Researcher: The site on this DUF4258 domain-containing protein from Candidatus Methanofastidiosa mixes aromatic and aliphatic side chains with charges of both signs. How does a nanobody cover the greasy parts without burying a charge that has no partner? Here are the sequences, numbered sequentially along each chain rather than by an antibody scheme.

Target: MMKEALSYKGNRIRLTEERWVHITSSHPEMVFLVDEVLNTIEHPDKVVNGDFGESISIKKIKGQEGKYMIVPYKDEVDGFIITAYITKKLREREILWEARK

Starting nanobody: QVQLQESGGGLVQTGGSLRLSCKASGRTSGILVMAWSRQAPGKQREFVASIYLKDGKTYYSGSVKGRFTVSRDNAKETVYLQMNDLKPEDSAVYYCAALLVIPRGGRRDFTLYWGRGTQVTVSS

Folding the sequences together gives this model.
Amino acid sequence: MMKEALSYKGNRIRLTEERWVHITSSHPEMVFLVDEVLNTIEHPDKVVNGDFGESISIKKIKGQEGKYMIVPYKDEVDGFIITAYITKKLREREILWEARK
Amino acid sequence: QVQLQESGGGLVQTGGSLRLSCKASGRTSGILVMAWSRQAPGKQREFVASIYLKDGKTYYSGSVKGRFTVSRDNAKETVYLQMNDLKPEDSAVYYCAALLVIPRGGRRDFTLYWGRGTQVTVSS
């Protein structure tokens, strides 16, 4: 199983143990969703700009209407996932990349 | 490379209690967290509870908080789910899961293992 995902820019984005502990401490329901987090980086519905220069991958959750997987990450050489969570609310943000419909 | 075996499921009346066990065997040294999920027919699998093996911190879904307790016995690599004040809506197959973090060439592999599940049925 791959523990890195390719971003839309082609950078390898890694998931660290420390970041996963952070994610699952804040959002305990995420504990089973490591592959879904990586898939959201690799195959997002869109990527938007964050408040501090990070990229944010967004993907609708299959079978859960109105819910989105949100994965902020650093999109750079040796990039990494900052956090991940599920939300029903999206903020308006600058679109950096969007999947074709 | 890791096997998980649940036990302790069964039929119980509303208000009753059950204690589930999950024994991890095989290459267990990299287990970061063990967790319980459940799935009722026609519903999506949902998170129930988790315990981090290094520091013993526990987390619960809102639907079970105050009624269920997750605990561990590290000497036997067993995690328990004590289920009190059971309700018909708690009826489900309960699955144990373990997330391992295994070193691989200076990197970390995250691998999720699942048990086969144990049925809990709460009658009214």

Modeller: Every structure and effect on binding here comes from prediction, so treat them as plausible guesses rather than measurements. The nanobody starts with its framework F47 lying across target P28, E29, V31 and F32. CDR1 meets target V21, V31 and F32, CDR2 meets T24, S25 and P28, and CDR3 reaches from K3 to V34. Each step is compared with the incumbent, the best design so far.

Researcher: Take T to E at position 111, in CDR3, where the threonine only grazes target M1. What happens?

Modeller: The substitution is predicted to be tolerated, without benefit, and the incumbent stays. Glutamate finds no lasting partner, and the threonine probably had little to contribute.

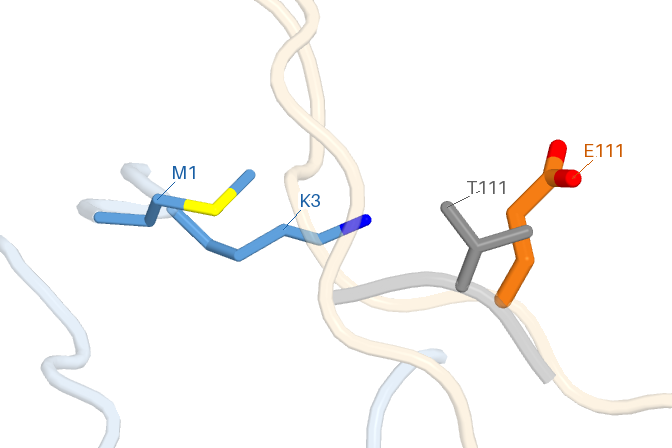
T to E at binder position 111 near target M1 and K3, with the old side chain gray, the new one orange and target residues blue. Here and below, any dashes link polar atoms that lie close in one sampled model; the description keeps to bonds found in a majority of the models.

Researcher: What about F to R at position 110? That CDR3 ring rests against target L15, W20 and V34.

Modeller: A large predicted loss, so the phenylalanine stays. Arginine makes no stable contact and the nanobody shifts. Binder Y59 gains a hydrogen bond to target S25, while binder D109 leaves target K3. A charged group is presumably a poor match for three hydrophobic neighbours.

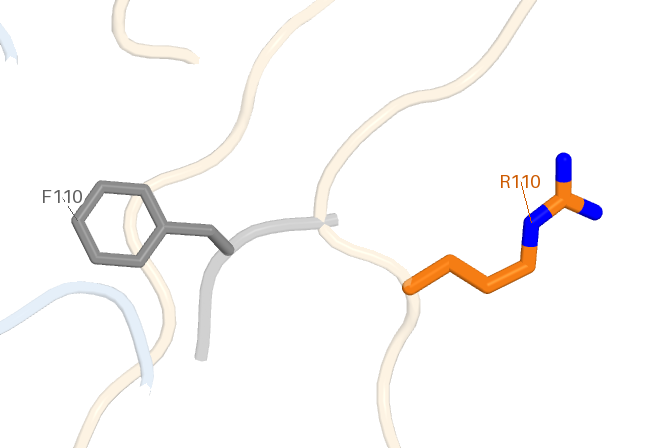
F to R at position 110, with the old binder laid onto the new pose and no target residue close enough to draw.

Researcher: And L to W at position 112, where the CDR3 leucine leans on target F32?

Modeller: That is predicted to be severely damaging and is dropped. No reliable binding arrangement emerges, so there are no new contacts to read. Binder A35, S37, F47, A97 and W114 also surround target F32, and an indole may simply not fit.

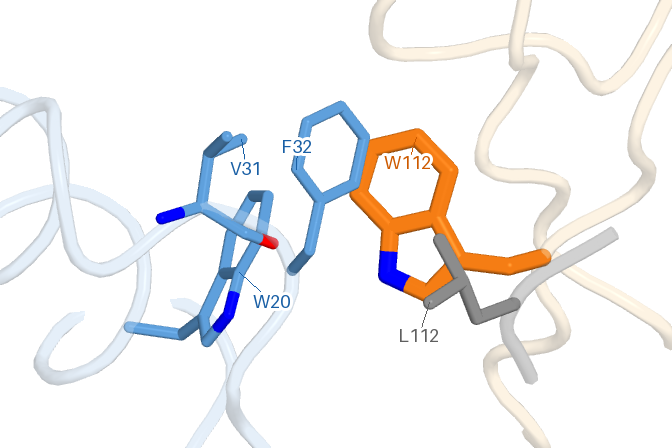
L to W at position 112, with target W20, V31 and F32.

Researcher: How does G to R at position 106 fare? This CDR3 glycine has no regular contact with the target.

Modeller: It is expected to enhance affinity, and the variant becomes the incumbent. Arginine just reaches target R14 and D78. Attraction to the aspartate could help, as could replacing a flexible glycine, but such light contacts do not settle the reason.

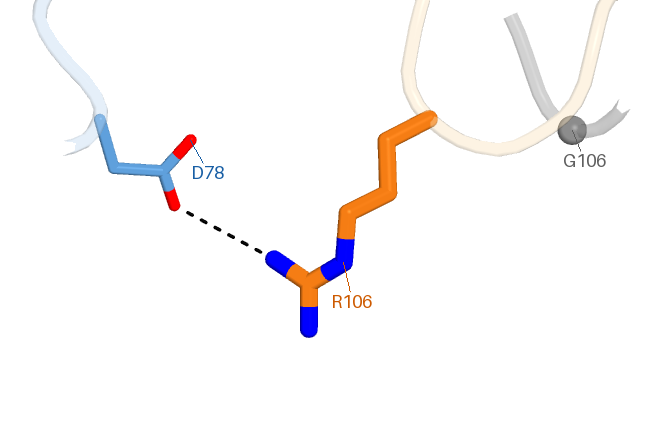
G to R at position 106 near target D78, with the old binder laid onto the new pose.

Researcher: Consider R to F at position 108, a CDR3 arginine that brushes target K3, L15 and E17.

Modeller: Predicted affinity is essentially unchanged, and the substitution is not kept. The ring settles against target T16 and E17. The added packing may only offset the loss of a positive charge near that glutamate.

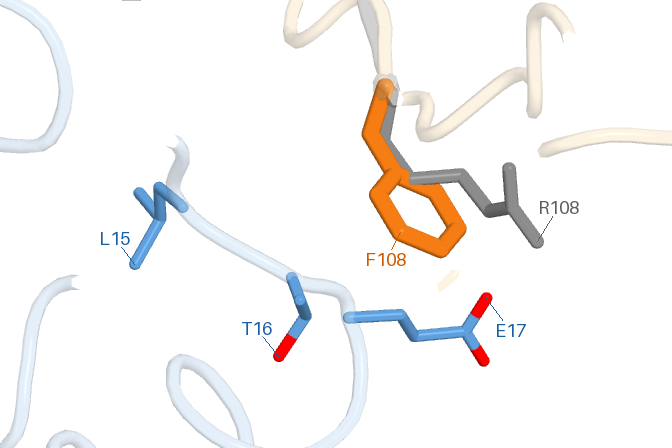
R to F at position 108, with target L15, T16 and E17.

Researcher: What of K to R at position 54, in CDR2? The lysine has no consistent target partner here.

Modeller: The prediction is neutral, so lysine remains. Arginine forms a salt bridge with target E17, but an exposed ion pair competes with water and may bring little net benefit.

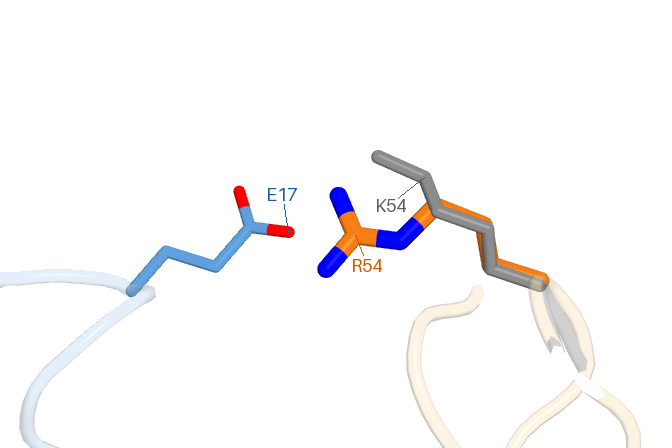
K to R at position 54, with target E17.

Researcher: Now two CDR3 substitutions together: A to W at position 97 and R to K at position 106. The alanine touches target F32, and the arginine skims target R14 and D78.

Modeller: Together they are expected to reduce affinity sharply, and both are discarded. The complex cannot be placed with confidence. Crowding by tryptophan beside target F32 seems likelier than harm from swapping one positive residue for another, but neither substitution is seen alone.

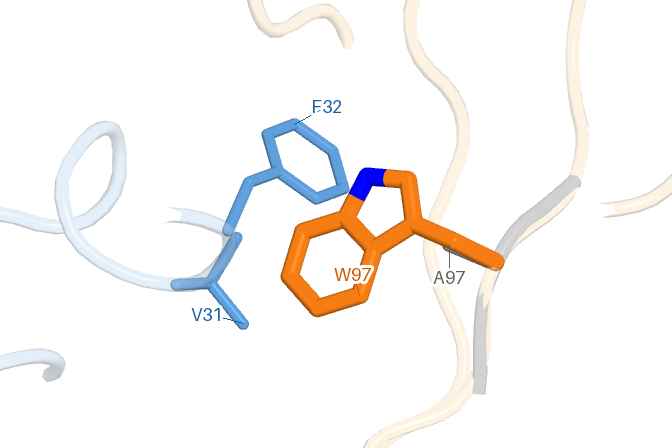
A to W at position 97 near target V31 and F32, with the variant laid onto the earlier design's pose.

Researcher: What follows from D to K at position 109, where the CDR3 aspartate lies against target K3?

Modeller: The predicted loss is large, and aspartate is retained. The new lysine contacts target M1 instead, and binder R108 gains a salt bridge with target E17. Reversing the charge beside target K3 plausibly repels this part of the loop.

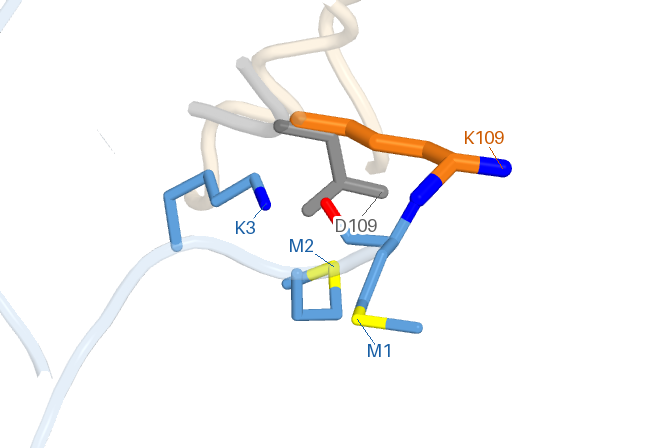
D to K at position 109, with target M1, M2 and K3.

Researcher: Take Y to L at position 52. This CDR2 tyrosine hydrogen-bonds to target T24.

Modeller: Leucine is predicted to be very damaging, so the incumbent stands. No trustworthy complex is modelled. Leucine lacks both the hydroxyl and the aromatic ring, and either could be what matters.

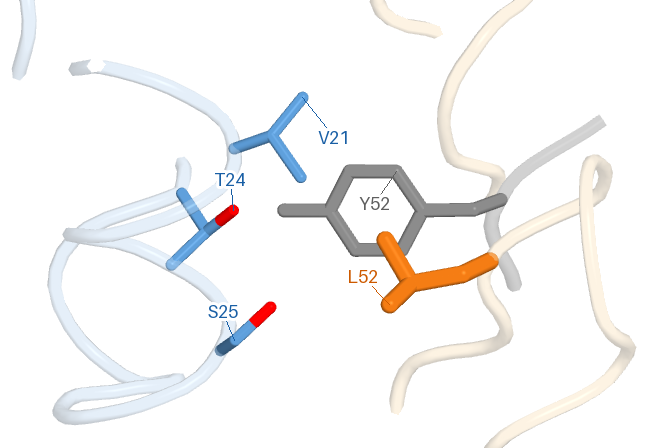
Y to L at position 52, with target V21, T24 and S25.

Researcher: How about D to T at position 109 with F to I at position 110?

Modeller: In the incumbent, the aspartate contacts target K3. The phenylalanine touches target K3, L15, T16, E17, W20 and V34, with a backbone hydrogen bond to K3. The pair brings a large predicted loss and is rejected. Threonine only skims target M2 and K3. Isoleucine keeps the backbone bond and meets target M2, K3 and V34, but loses L15 through E17 and W20. Binder R107 also loses its packing against target E4, while binder R108 pairs with target E17. Shorter reach at 110 and lost charge at 109 could both contribute.

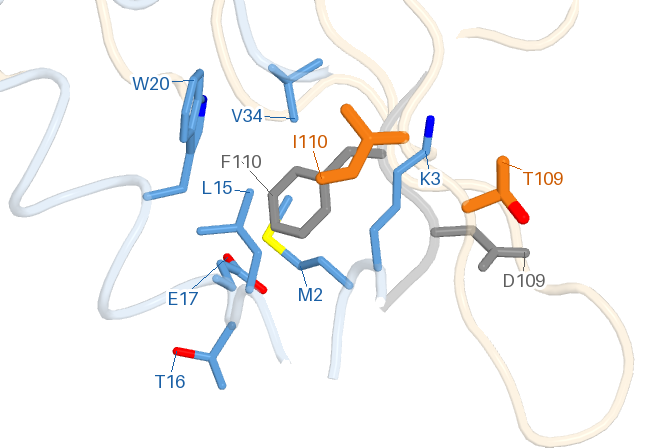
F to I at position 110 and D to T at position 109, with target M2, K3, L15, T16, E17, W20 and V34.

Researcher: And R to Q at position 108, where the arginine still lightly touches target K3, L15 and E17?

Modeller: That is predicted to be advantageous, giving a new incumbent that carries R106 and Q108. Glutamine lies against target T16 and E17 and hydrogen-bonds to the backbone of E17. Phenylalanine reached the same residues without a predicted gain, so the hydrogen bond may make the difference.

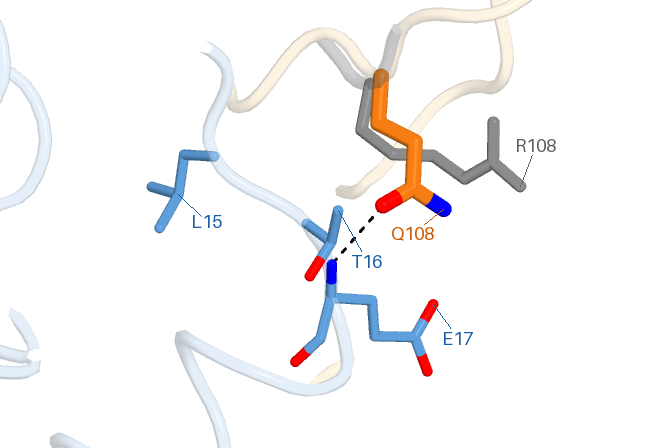
R to Q at position 108, with target L15, T16 and E17.

Researcher: What about K to R at position 54 with F to I at position 110?

Modeller: In this incumbent the lysine already forms a salt bridge with target E17, and the phenylalanine contacts target L15, T16, E17, W20 and V34. The combination is expected to reduce affinity greatly and is not carried forward. Arginine preserves the bridge, but isoleucine meets only target K3, by packing and a backbone hydrogen bond. Binder Q108 also loses its hold on target E17. I suspect the branched side chain cannot fill the ring's place.

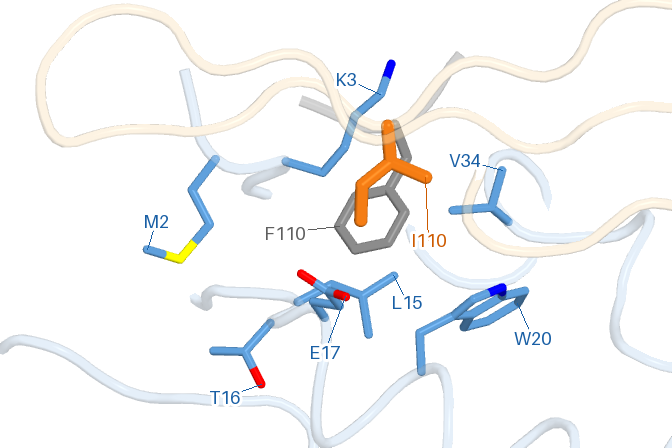
F to I at position 110, with target M2, K3, L15, T16, E17, W20 and V34.

Researcher: And K to R at position 54 alone, replacing that same bridging lysine?

Modeller: It is predicted to be tolerated, with no real gain, so the incumbent holds. Either residue pairs with target E17. That points to isoleucine at 110 as the source of the previous step's predicted loss.

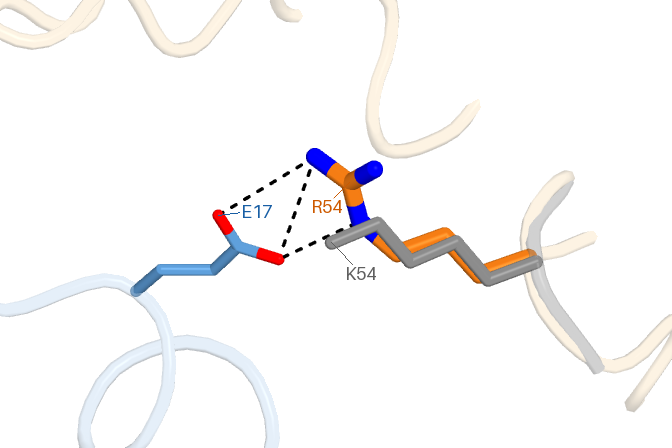
K to R at position 54, with target E17.

Researcher: Consider R to L at position 107 with Q to F at position 108, both in CDR3.

Modeller: The arginine forms a salt bridge with target E4 but also sits near the positive target R12. The glutamine contacts target T16 and E17, with its bond to the E17 backbone. The pair gives a predicted gain, and both join R106 in the incumbent. Leucine nestles against target K3, E4 and R14, while phenylalanine covers T16 and E17. Binder V101 gains contact with target E17, binder F110 gives up T16 and E17, and binder R106 comes near the like-charged target R14. Relieving repulsion from R12 and covering the carbon stems of charged side chains may outweigh the lost polar bonds. Phenylalanine was neutral against arginine in an earlier background, but neither substitution is isolated here, so the credit belongs to the pair.

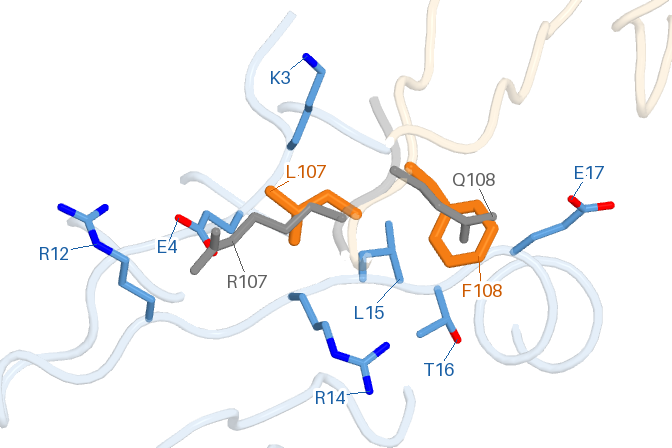
R to L at position 107 and Q to F at position 108, with target K3, E4, R12, R14, L15, T16 and E17.

Researcher: What does L to G at position 99 do? This CDR3 leucine sits against target W20 and V34.

Modeller: It is expected to reduce affinity substantially, so leucine stays. Glycine keeps no target contact. Binder F108 picks up target L15 and W20, while binder F110 loses L15 and gains a backbone hydrogen bond to target K3. The loop appears to rearrange around a gap without making up for it.

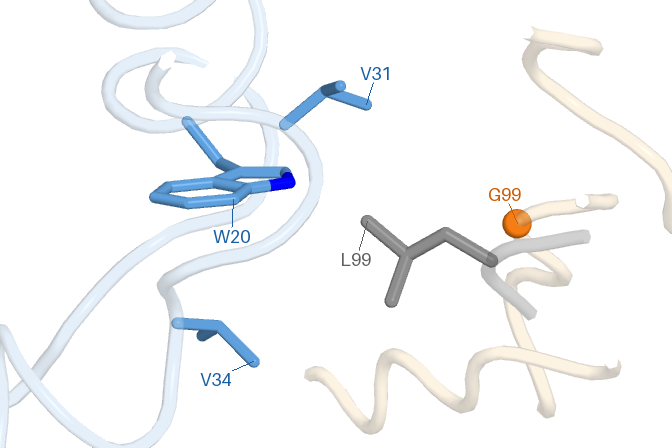
L to G at position 99, with target W20, V31 and V34.

Researcher: And L to W at position 112 in this incumbent, where the leucine still touches target F32?

Modeller: Again the predicted loss is large, with no dependable arrangement of the complex, and the substitution is dropped. Seeing this in two backgrounds supports the idea that space here is limited.

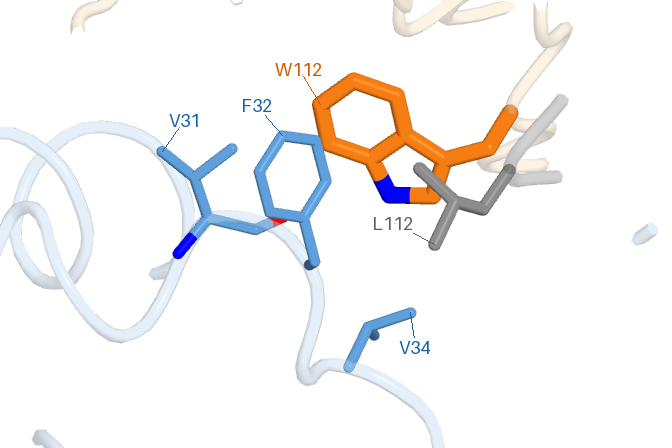
L to W at position 112, with target V31, F32 and V34.

Researcher: Which design comes out best overall?

Modeller: The one carrying G to R at position 106, R to L at position 107 and R to F at position 108. It shows a large predicted gain over the start and a confidently modelled interface. Its R106 forms a salt bridge with target D78, and its framework Q44 hydrogen-bonds to target Q64 and the backbone of G63. Binder R104 and R106 do sit near like charges, target K3 and R14 respectively.

Final nanobody: QVQLQESGGGLVQTGGSLRLSCKASGRTSGILVMAWSRQAPGKQREFVASIYLKDGKTYYSGSVKGRFTVSRDNAKETVYLQMNDLKPEDSAVYYCAALLVIPRGRLFDFTLYWGRGTQVTVSS

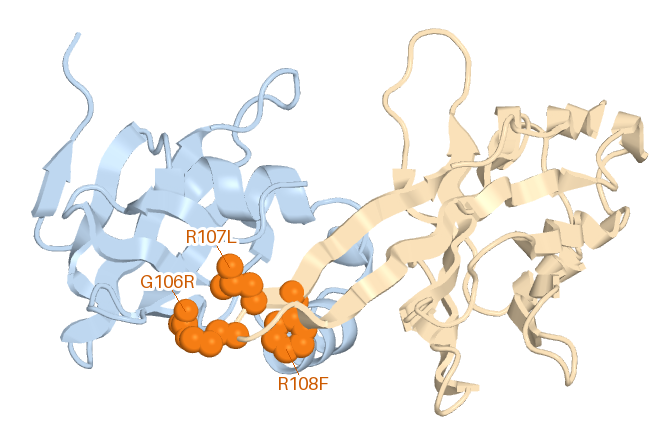
The whole final complex, with the target pale blue, the binder pale orange and side chains that differ from the start as orange spheres.

Researcher: So what does this target want from a binder?

Modeller: The predictions favor preserving two hydrophobic contact regions. Binder F110 and L99 cover target W20 and V34, with the ring also reaching L15. Around target F32, they favor the existing fit of binder A97 and L112, alongside A35, S37, F47 and W114, which are never varied. They also favor tyrosine at binder position 52 for target T24, and aspartate at 109 beside target K3.

The predicted gains lie in CDR3: arginine at 106 near target D78, and leucine at 107 paired with phenylalanine at 108. Position 54 accepts lysine or arginine, and 111 accepts threonine or glutamate. The predictions argue against arginine or isoleucine at 110, glycine at 99, leucine at 52, lysine at 109, and tryptophan at 112 and probably at 97.